User: I have a fungal DUF1748-domain-containing protein as the target and a nanobody as the binder.
Target: MEFALLAISLLRPYGMLGRIVHYAVDAVLVSATLAGIRRSTGISFNTEEIKSEDMRKYTQKYLDLGEFIVDQSVAFMGTSNYFKRSRD
Starting nanobody: QVQLQESGGGLVQAGGSLRLSCTASGRTSRLGVEGWFRQAPGKDREFVAAISYYGFRTDNAGSVKGRFTISRDNAKNTVYLQMNSLKPEDTAVYYCAADHMYLSRSRPEYDYWGQGTQVTVSS

Here is the predicted structure of the unmutated complex.
Amino acid sequence: MEFALLAISLLRPYGMLGRIVHYAVDAVLVSATLAGIRRSTGISFNTEEIKSEDMRKYTQKYLDLGEFIVDQSVAFMGTSNYFKRSRD
Amino acid sequence: QVQLQESGGGLVQAGGSLRLSCTASGRTSRLGVEGWFRQAPGKDREFVAAISYYGFRTDNAGSVKGRFTISRDNAKNTVYLQMNSLKPEDTAVYYCAADHMYLSRSRPEYDYWGQGTQVTVSS
């Protein structure tokens, strides 16, 4: 009985679709986190070291996704009285 | 701090073309948006165009859509405004602007501004 309950718990993983969604969310969060780090510290991934123009543009587009998420988040927060712009 | 310097303004005949440049210096690695605004005599400053940090997202005012193209060269920290099919009503002082966080690309709430460059379009 106990082994069957443990096996059932271990065999309840997400389906392939659910796993893809989780990885996609993680990728978006990583990109947004990198955007936040750049805006707060000035430290960013050095895409100019990527020699392939196609790979450099793809990488920059992925990083721009995070920039977009930050922009939209700030715009949304600015519509709320629960947030304010901090001084320098 | 960020300093912005415009260049490339001048006199051009209607239908002509002109390219403005804006070179950024200082602590530019934290910028999220750069753009162009213009102010004609006796009128309020108006949005012209904006471009995101990596250059993939751009926006243009409706009055210049299809005629003006904003682009950037990150290696030179320079943003360009290519102005084609110029009309006398495009005559204005053009300002480069930049901001750390974009709340609205079209609003004149940017933190940093250049001194402006005159563009005059004669008929």
How does it sit?

Reply: Every structure and outcome here is a computed prediction, with nothing measured in a lab. Numbering is sequential along each chain, not by an antibody scheme.

The nanobody's CDR1, along with Tyr53 of CDR2, meets the target around Arg38 and Arg39. Tyr54, Phe56 and Arg57 of CDR2 lie along a helical target stretch from Lys57 to Asp71, and Met101 of CDR3 reaches target Val74. This design is the first baseline.

User: Binder Arg30 rests on target Arg39, Leu31's backbone hydrogen-bonds to Arg38, and Tyr54 covers Gln60, Leu63, Asp64 and Glu67. Is binding lower or higher after R30L/L31P/Y54E?

Reply: Much lower, as predicted, with no reliable pose. Glutamate may be repelled by target Asp64 and Glu67, and proline may distort CDR1.

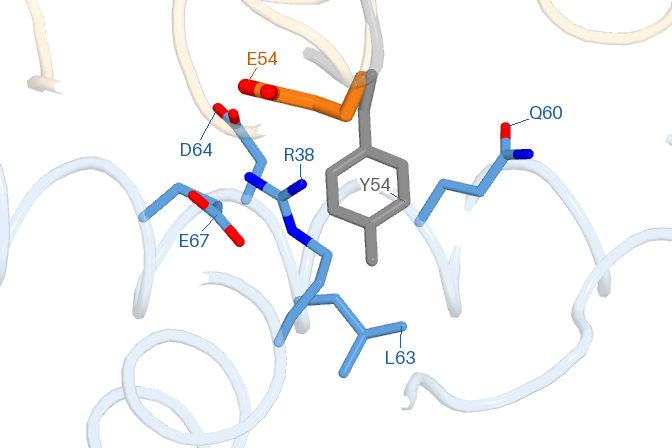
Y54E overlaid on the earlier pose near target Asp64 and Glu67, with the old side chain gray, the new orange and target residues blue. Dashes in these pictures mark polar contacts in a single prediction; some don't hold up in repeat predictions, and the text doesn't count them.

User: Summarise the consequence of S29D/L31W/Y54Q. Binder Ser29 touches target Gly42 and, like Leu31, bonds to Arg38 through its backbone; Tyr54 lies on the helix.

Reply: Reduced predicted binding, and an uncertain placement. Glutamine avoids a negative charge at 54 but lacks the ring's flat packing surface, while tryptophan may crowd CDR1.

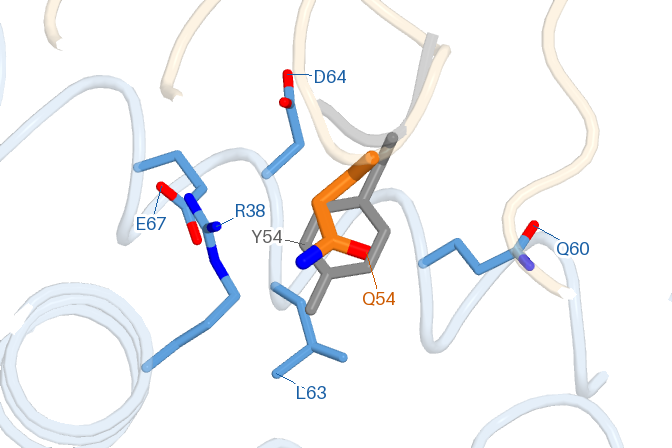
Y54Q beside target Gln60, Leu63, Asp64 and Glu67.

User: Would R30S/Y53L/Y54I hurt binding? The old residues lean on target Arg39, Arg38 and the helix around Leu63, respectively.

Reply: Yes, it's predicted to hurt badly, and no dependable pose emerges. Both tyrosines become aliphatic, so hydrophobicity alone may not replace their rings.

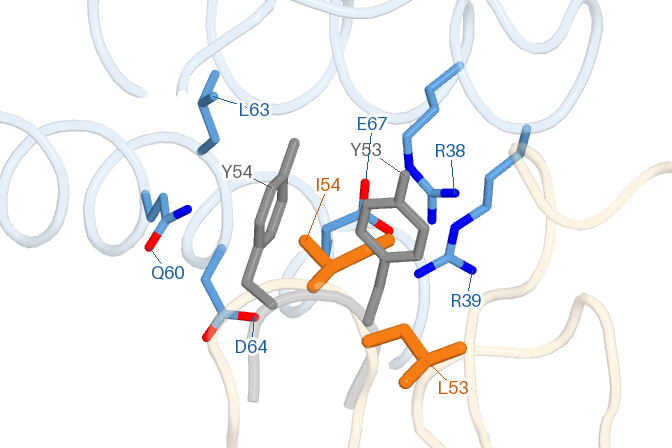
Y54I and Y53L overlaid on the earlier pose near target Arg38, Leu63 and Asp64.

User: Is L31E/Y54T/H100Q a gain or a loss? Binder Leu31 bonds to target Arg38, Tyr54 spans the helix, and CDR3's His100 grazes Arg39.

Reply: Seemingly a large loss, with the modelled pose unsettled. Glutamate might suit the target's arginines, but threonine is probably too short to cover what Tyr54 does.

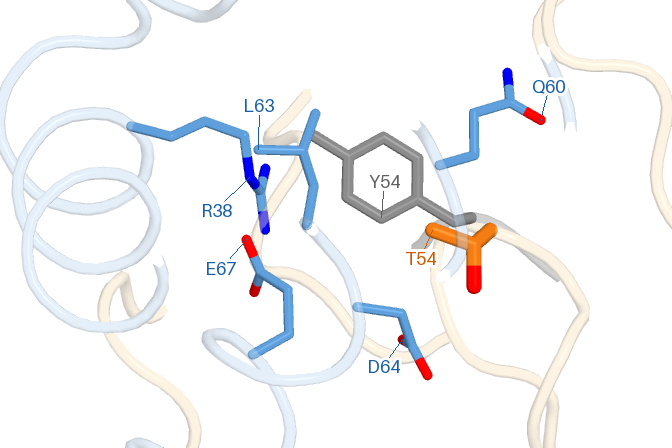
Y54T overlaid on the earlier pose near target Gln60, Leu63, Asp64 and Glu67.

User: Binder Arg57 forms salt bridges with target Asp64 and Asp71 and lies against Phe68; Arg30 meets Arg39, and Tyr54 the helix. Would R30K/Y54L/R57Y outcompete the baseline?

Reply: No, it is predicted to lose heavily, with no trustworthy placement. Tyrosine cannot form those salt bridges, and losing the ring at 54 may add to the cost.

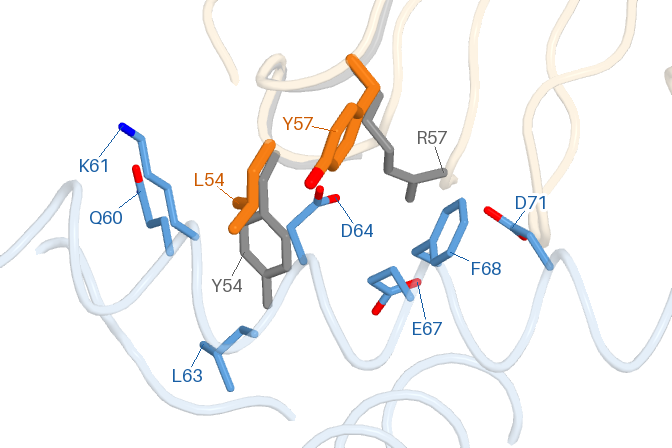
Y54L and R57Y overlaid on the earlier pose near target Asp64, Phe68 and Asp71.

User: Is binding lower or higher after S29D/Y54M/M101R? Binder Ser29 contacts target Arg38 and Gly42, Tyr54 the helix, and Met101 Val74.

Reply: Far lower in the prediction, which settles on no clear pose. Flexible methionine may be a poor substitute for a ring, and charged arginine a poor partner for target Val74.

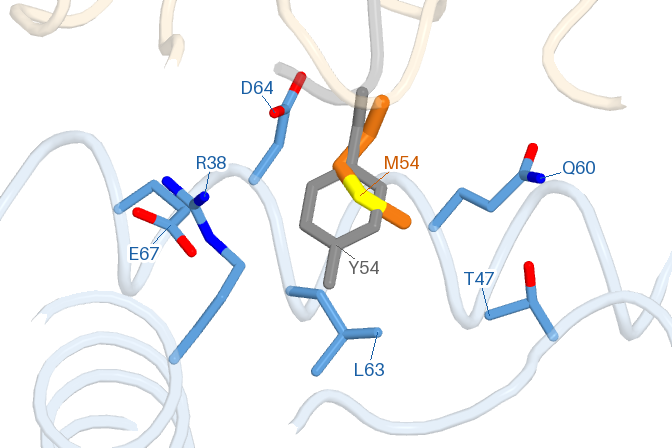
Y54M beside target Gln60, Leu63, Asp64 and Glu67.

User: Summarise the effect of R30G/G32R/Y53L. Binder Arg30 touches target Arg39, Gly32 just brushes Arg38, and Tyr53 packs against Arg38.

Reply: Reduced binding is expected, and the pose is doubtful. The new arginine puts bulk and positive charge near target Arg38, while leucine removes a ring that plausibly suits it.

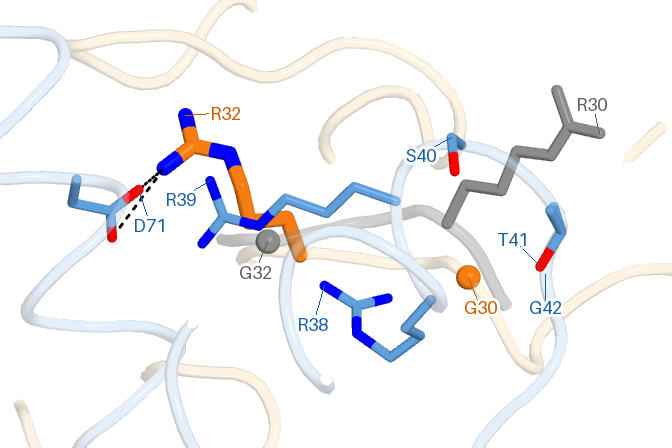
G32R and R30G near target Arg38 and Arg39.

User: Would R30S/L31Q/M101D hurt? The old residues contact target Arg39, Arg38 and Val74, respectively.

Reply: Yes, it's predicted to hurt severely, leaving no credible pose. Aspartate is ill suited to nonpolar Val74, though the CDR1 mutations may also contribute.

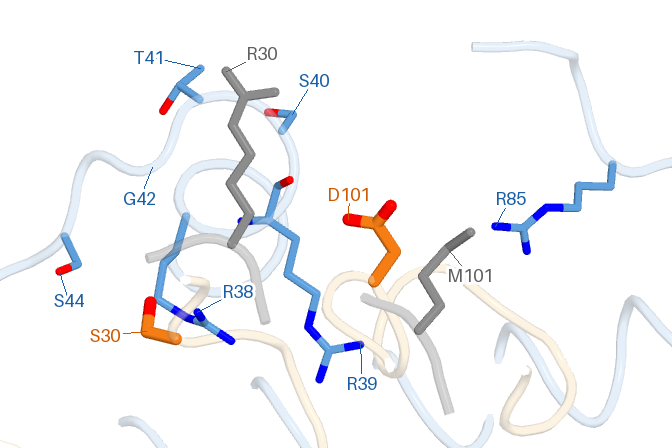
R30S and M101D overlaid on the earlier pose, with target Arg38, Arg39 and Arg85.

User: Is G32A/Y53W/Y102F a gain or a loss? Binder Gly32 skims target Arg38, Tyr53 rests on it, and CDR3's Tyr102 hardly reaches Asp71.

Reply: Seemingly a gain in predicted binding, so this becomes the baseline. Trp53 keeps the packing on target Arg38, Ala32 lightly touches Arg38 and Arg39, and Phe102's backbone hydrogen-bonds to Asp71. The larger ring may offer the arginine more surface, and alanine may steady CDR1, but no mutation can be credited alone.

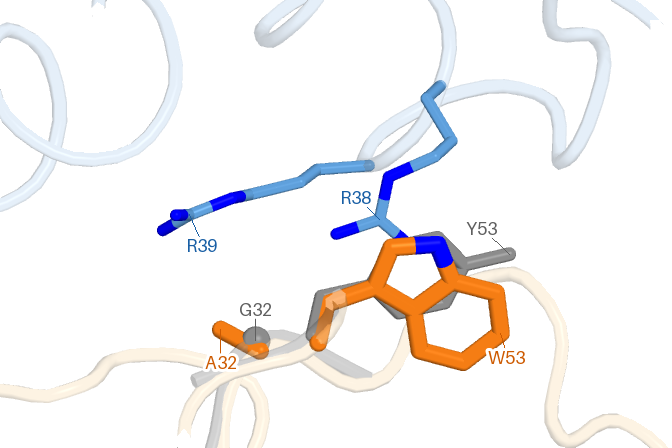
Y53W and G32A beside target Arg38 and Arg39.

User: Would L31I/S52N/F56G outcompete that baseline? Binder Leu31 bonds to target Arg38, CDR2's Ser52 grazes Asp64, and Phe56 covers Gln60, Lys61 and Asp64.

Reply: No, it is expected to fall far behind, with no reliable placement. Glycine removes the whole ring from the helix and may loosen CDR2.

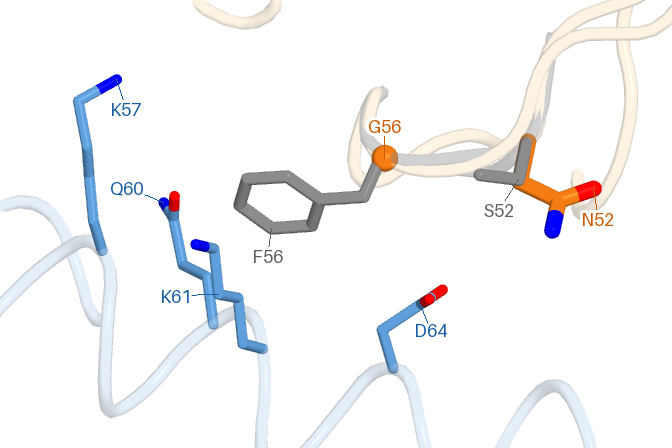
F56G and S52N overlaid on the earlier pose near target Gln60, Lys61 and Asp64.

User: Binder Arg30 now touches target Arg39 and Thr41 and hydrogen-bonds to Ser40's backbone. Ser52 is near Asp64, and Phe56 on the helix. Is binding lower or higher after R30K/S52V/F56H?

Reply: Predicted to be much lower, with the pose unresolved. Lysine preserves the charge, but smaller, more polar histidine may pack less well than Phe56, and valine may crowd target Asp64.

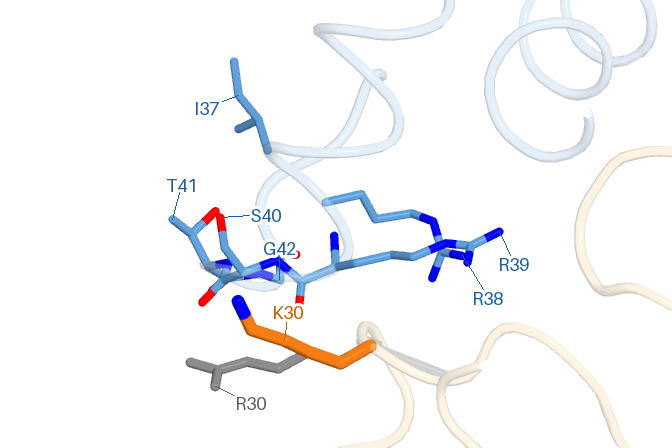
R30K overlaid on the earlier pose near target Arg39, Ser40 and Thr41.

User: Summarise the result of L31F/S52Q/R57D. Binder Leu31 bonds to target Arg38, Ser52 brushes Asp64, and Arg57 pairs with Asp64 and Asp71.

Reply: Greatly reduced predicted binding, without a convincing pose. Reversing the charge at 57 probably turns attraction to the target's aspartates into repulsion.

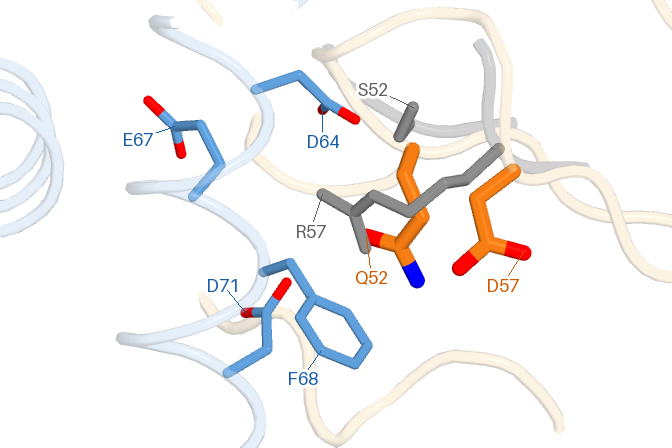
R57D and S52Q overlaid on the earlier pose near target Asp64 and Asp71.

User: Would R30S/M101F/F102L hurt? Binder Arg30 contacts target Arg39, Ser40 and Thr41, Met101 touches Val74, and Phe102's backbone bonds to Asp71.

Reply: Yes, it's predicted to hurt considerably. Ser30 only grazes target Arg38 and Arg39, Phe101 touches Val74 and Arg85, and Leu102 meets Asp71 without the hydrogen bond. Phe101's added contact apparently cannot offset the losses elsewhere.

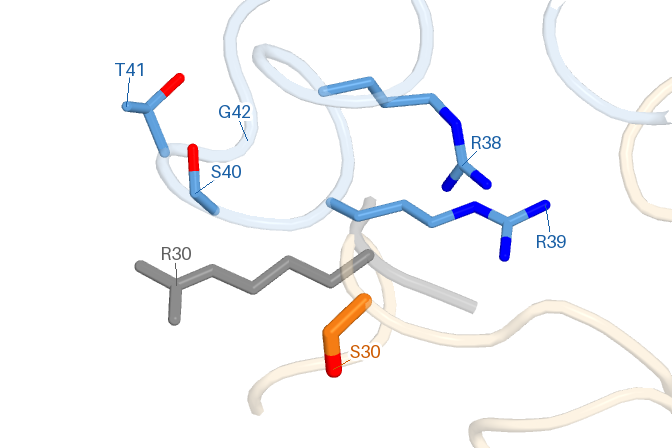
R30S near target Arg38, Arg39, Ser40 and Thr41.

User: Is S29G/R30T/L31T a gain or a loss? Binder Ser29 and Leu31 bond to target Arg38 through their backbones, Ser29 touches Gly42, and Arg30 spans Arg39 to Thr41.

Reply: Seemingly a gain, by the prediction, and it becomes the baseline. Gly29 and Thr31 keep the backbone bonds to target Arg38, Thr30 rests on Arg39, and binder Arg27 now hydrogen-bonds to Ser40's backbone. The Gly42 and Thr41 contacts fade, so contacts alone hardly explain it. Perhaps a compact, less positive CDR1 fits better beside the target's arginines.

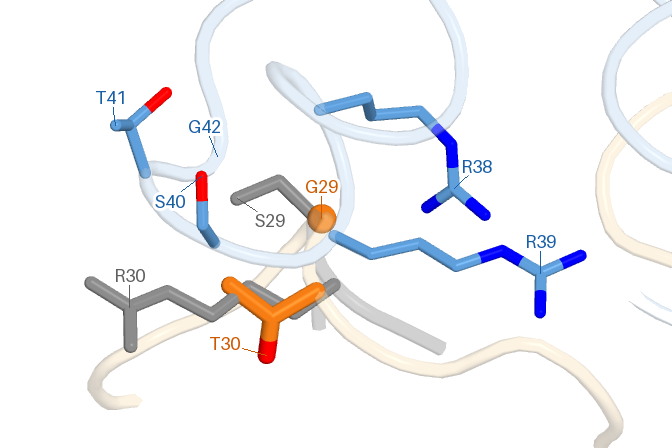
R30T and S29G beside target Arg38, Arg39 and Ser40.

User: Would G29E/Y54L/D111E outcompete this baseline? Binder Gly29 bonds to target Arg38, Tyr54 covers the helix, and CDR3's Asp111 forms a salt bridge with Arg87.

Reply: No, it is predicted to lose by a wide margin, with no dependable pose. Losing Tyr54's ring is again a suspect, and glutamate may not fit where Gly29 sits.

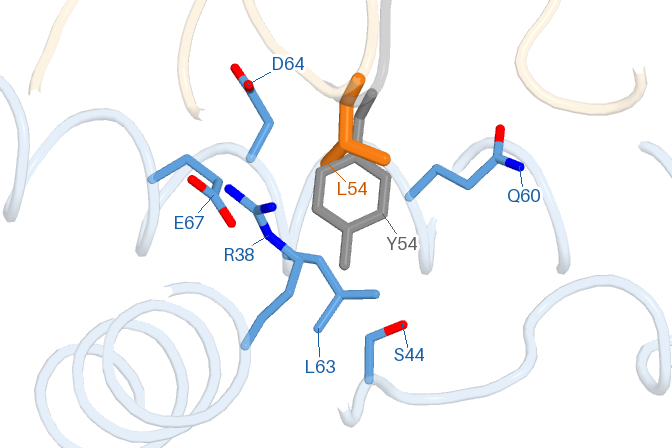
Y54L beside target Gln60, Leu63, Asp64 and Glu67.

User: Is binding lower or higher after T30S/F56G/L103Y? Binder Thr30 rests on target Arg39, Phe56 on the helix, and CDR3's Leu103 on Val74 and Ala75.

Reply: Much lower, as modelled. Ser30 keeps touching target Arg39 and bonds to its backbone, Tyr103 shifts to Asp71, and Ser52, Tyr54 and Gly56 hydrogen-bond to Asp64. However, Arg57 loses its bridge to Asp64, and Met101 leaves Val74. The new hydrogen bonds apparently cannot replace that packing and charge pairing.

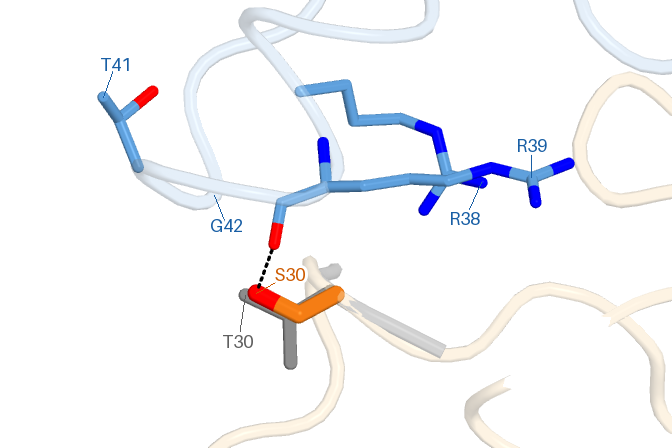
T30S near target Arg38 and Arg39.

User: Summarise the consequence of T30N/R57N/D111E. Binder Thr30 touches target Arg39, Arg57 pairs with Asp64 and Asp71, and Asp111 with Arg87.

Reply: Sharply reduced predicted binding. Asn30 and Asn57 merely brush target Arg39 and Asp64, and Glu111 holds no lasting contact. Binder Ser52 and Tyr54 gain bonds to Asp64, but Phe56 slips off Gln60 and Leu103 off Ala75. The lost salt bridges probably let the binder shift.

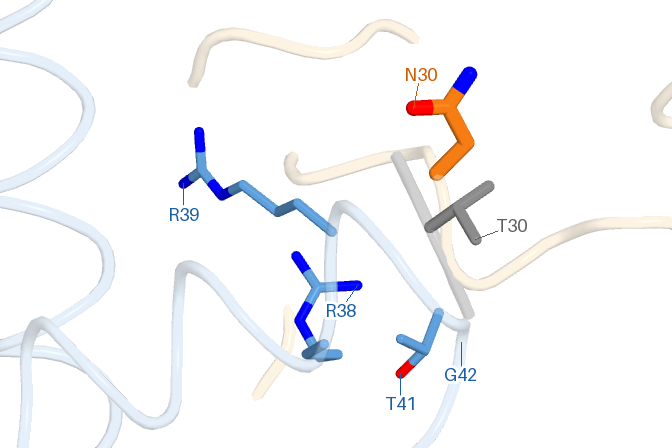
T30N near target Arg38 and Arg39.

User: Which design is best overall?

Reply: The one carrying G32A/Y53W/Y102F and S29G/R30T/L31T. Its predicted binding is far better than the start's, with moderate confidence in the interface.
Final nanobody: QVQLQESGGGLVQAGGSLRLSCTASGRTGTTAVEGWFRQAPGKDREFVAAISWYGFRTDNAGSVKGRFTISRDNAKNTVYLQMNSLKPEDTAVYYCAADHMFLSRSRPEYDYWGQGTQVTVSS

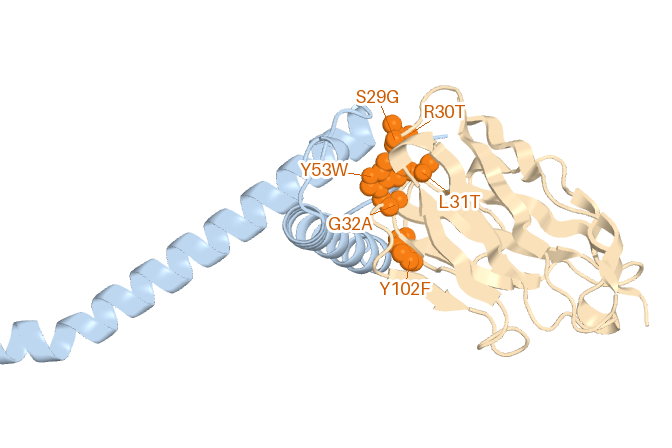
The final complex, target pale blue and binder pale orange, with side chains that differ from the start as orange spheres.

User: What does this target want from a binder?

Reply: These are inferences, since every variant combines mutations. At target Arg38 and Arg39, the predictions favor a compact CDR1, with Gly29 and Thr31 bonding through their backbones, Thr30 packing, and a large aromatic at binder position 53.

Along the target helix, they favor Tyr54 and Phe56 for packing and Arg57 for pairing with Asp64 and Asp71. Every variant replacing one of these three fares worse. In CDR3, they favor nonpolar Met101 and Leu103 against target Val74, and Asp111 opposite Arg87.

They disfavor stripping CDR2 of its rings, placing acids near target Asp64, putting charges against Val74, and trading packing or salt bridges for extra hydrogen bonds.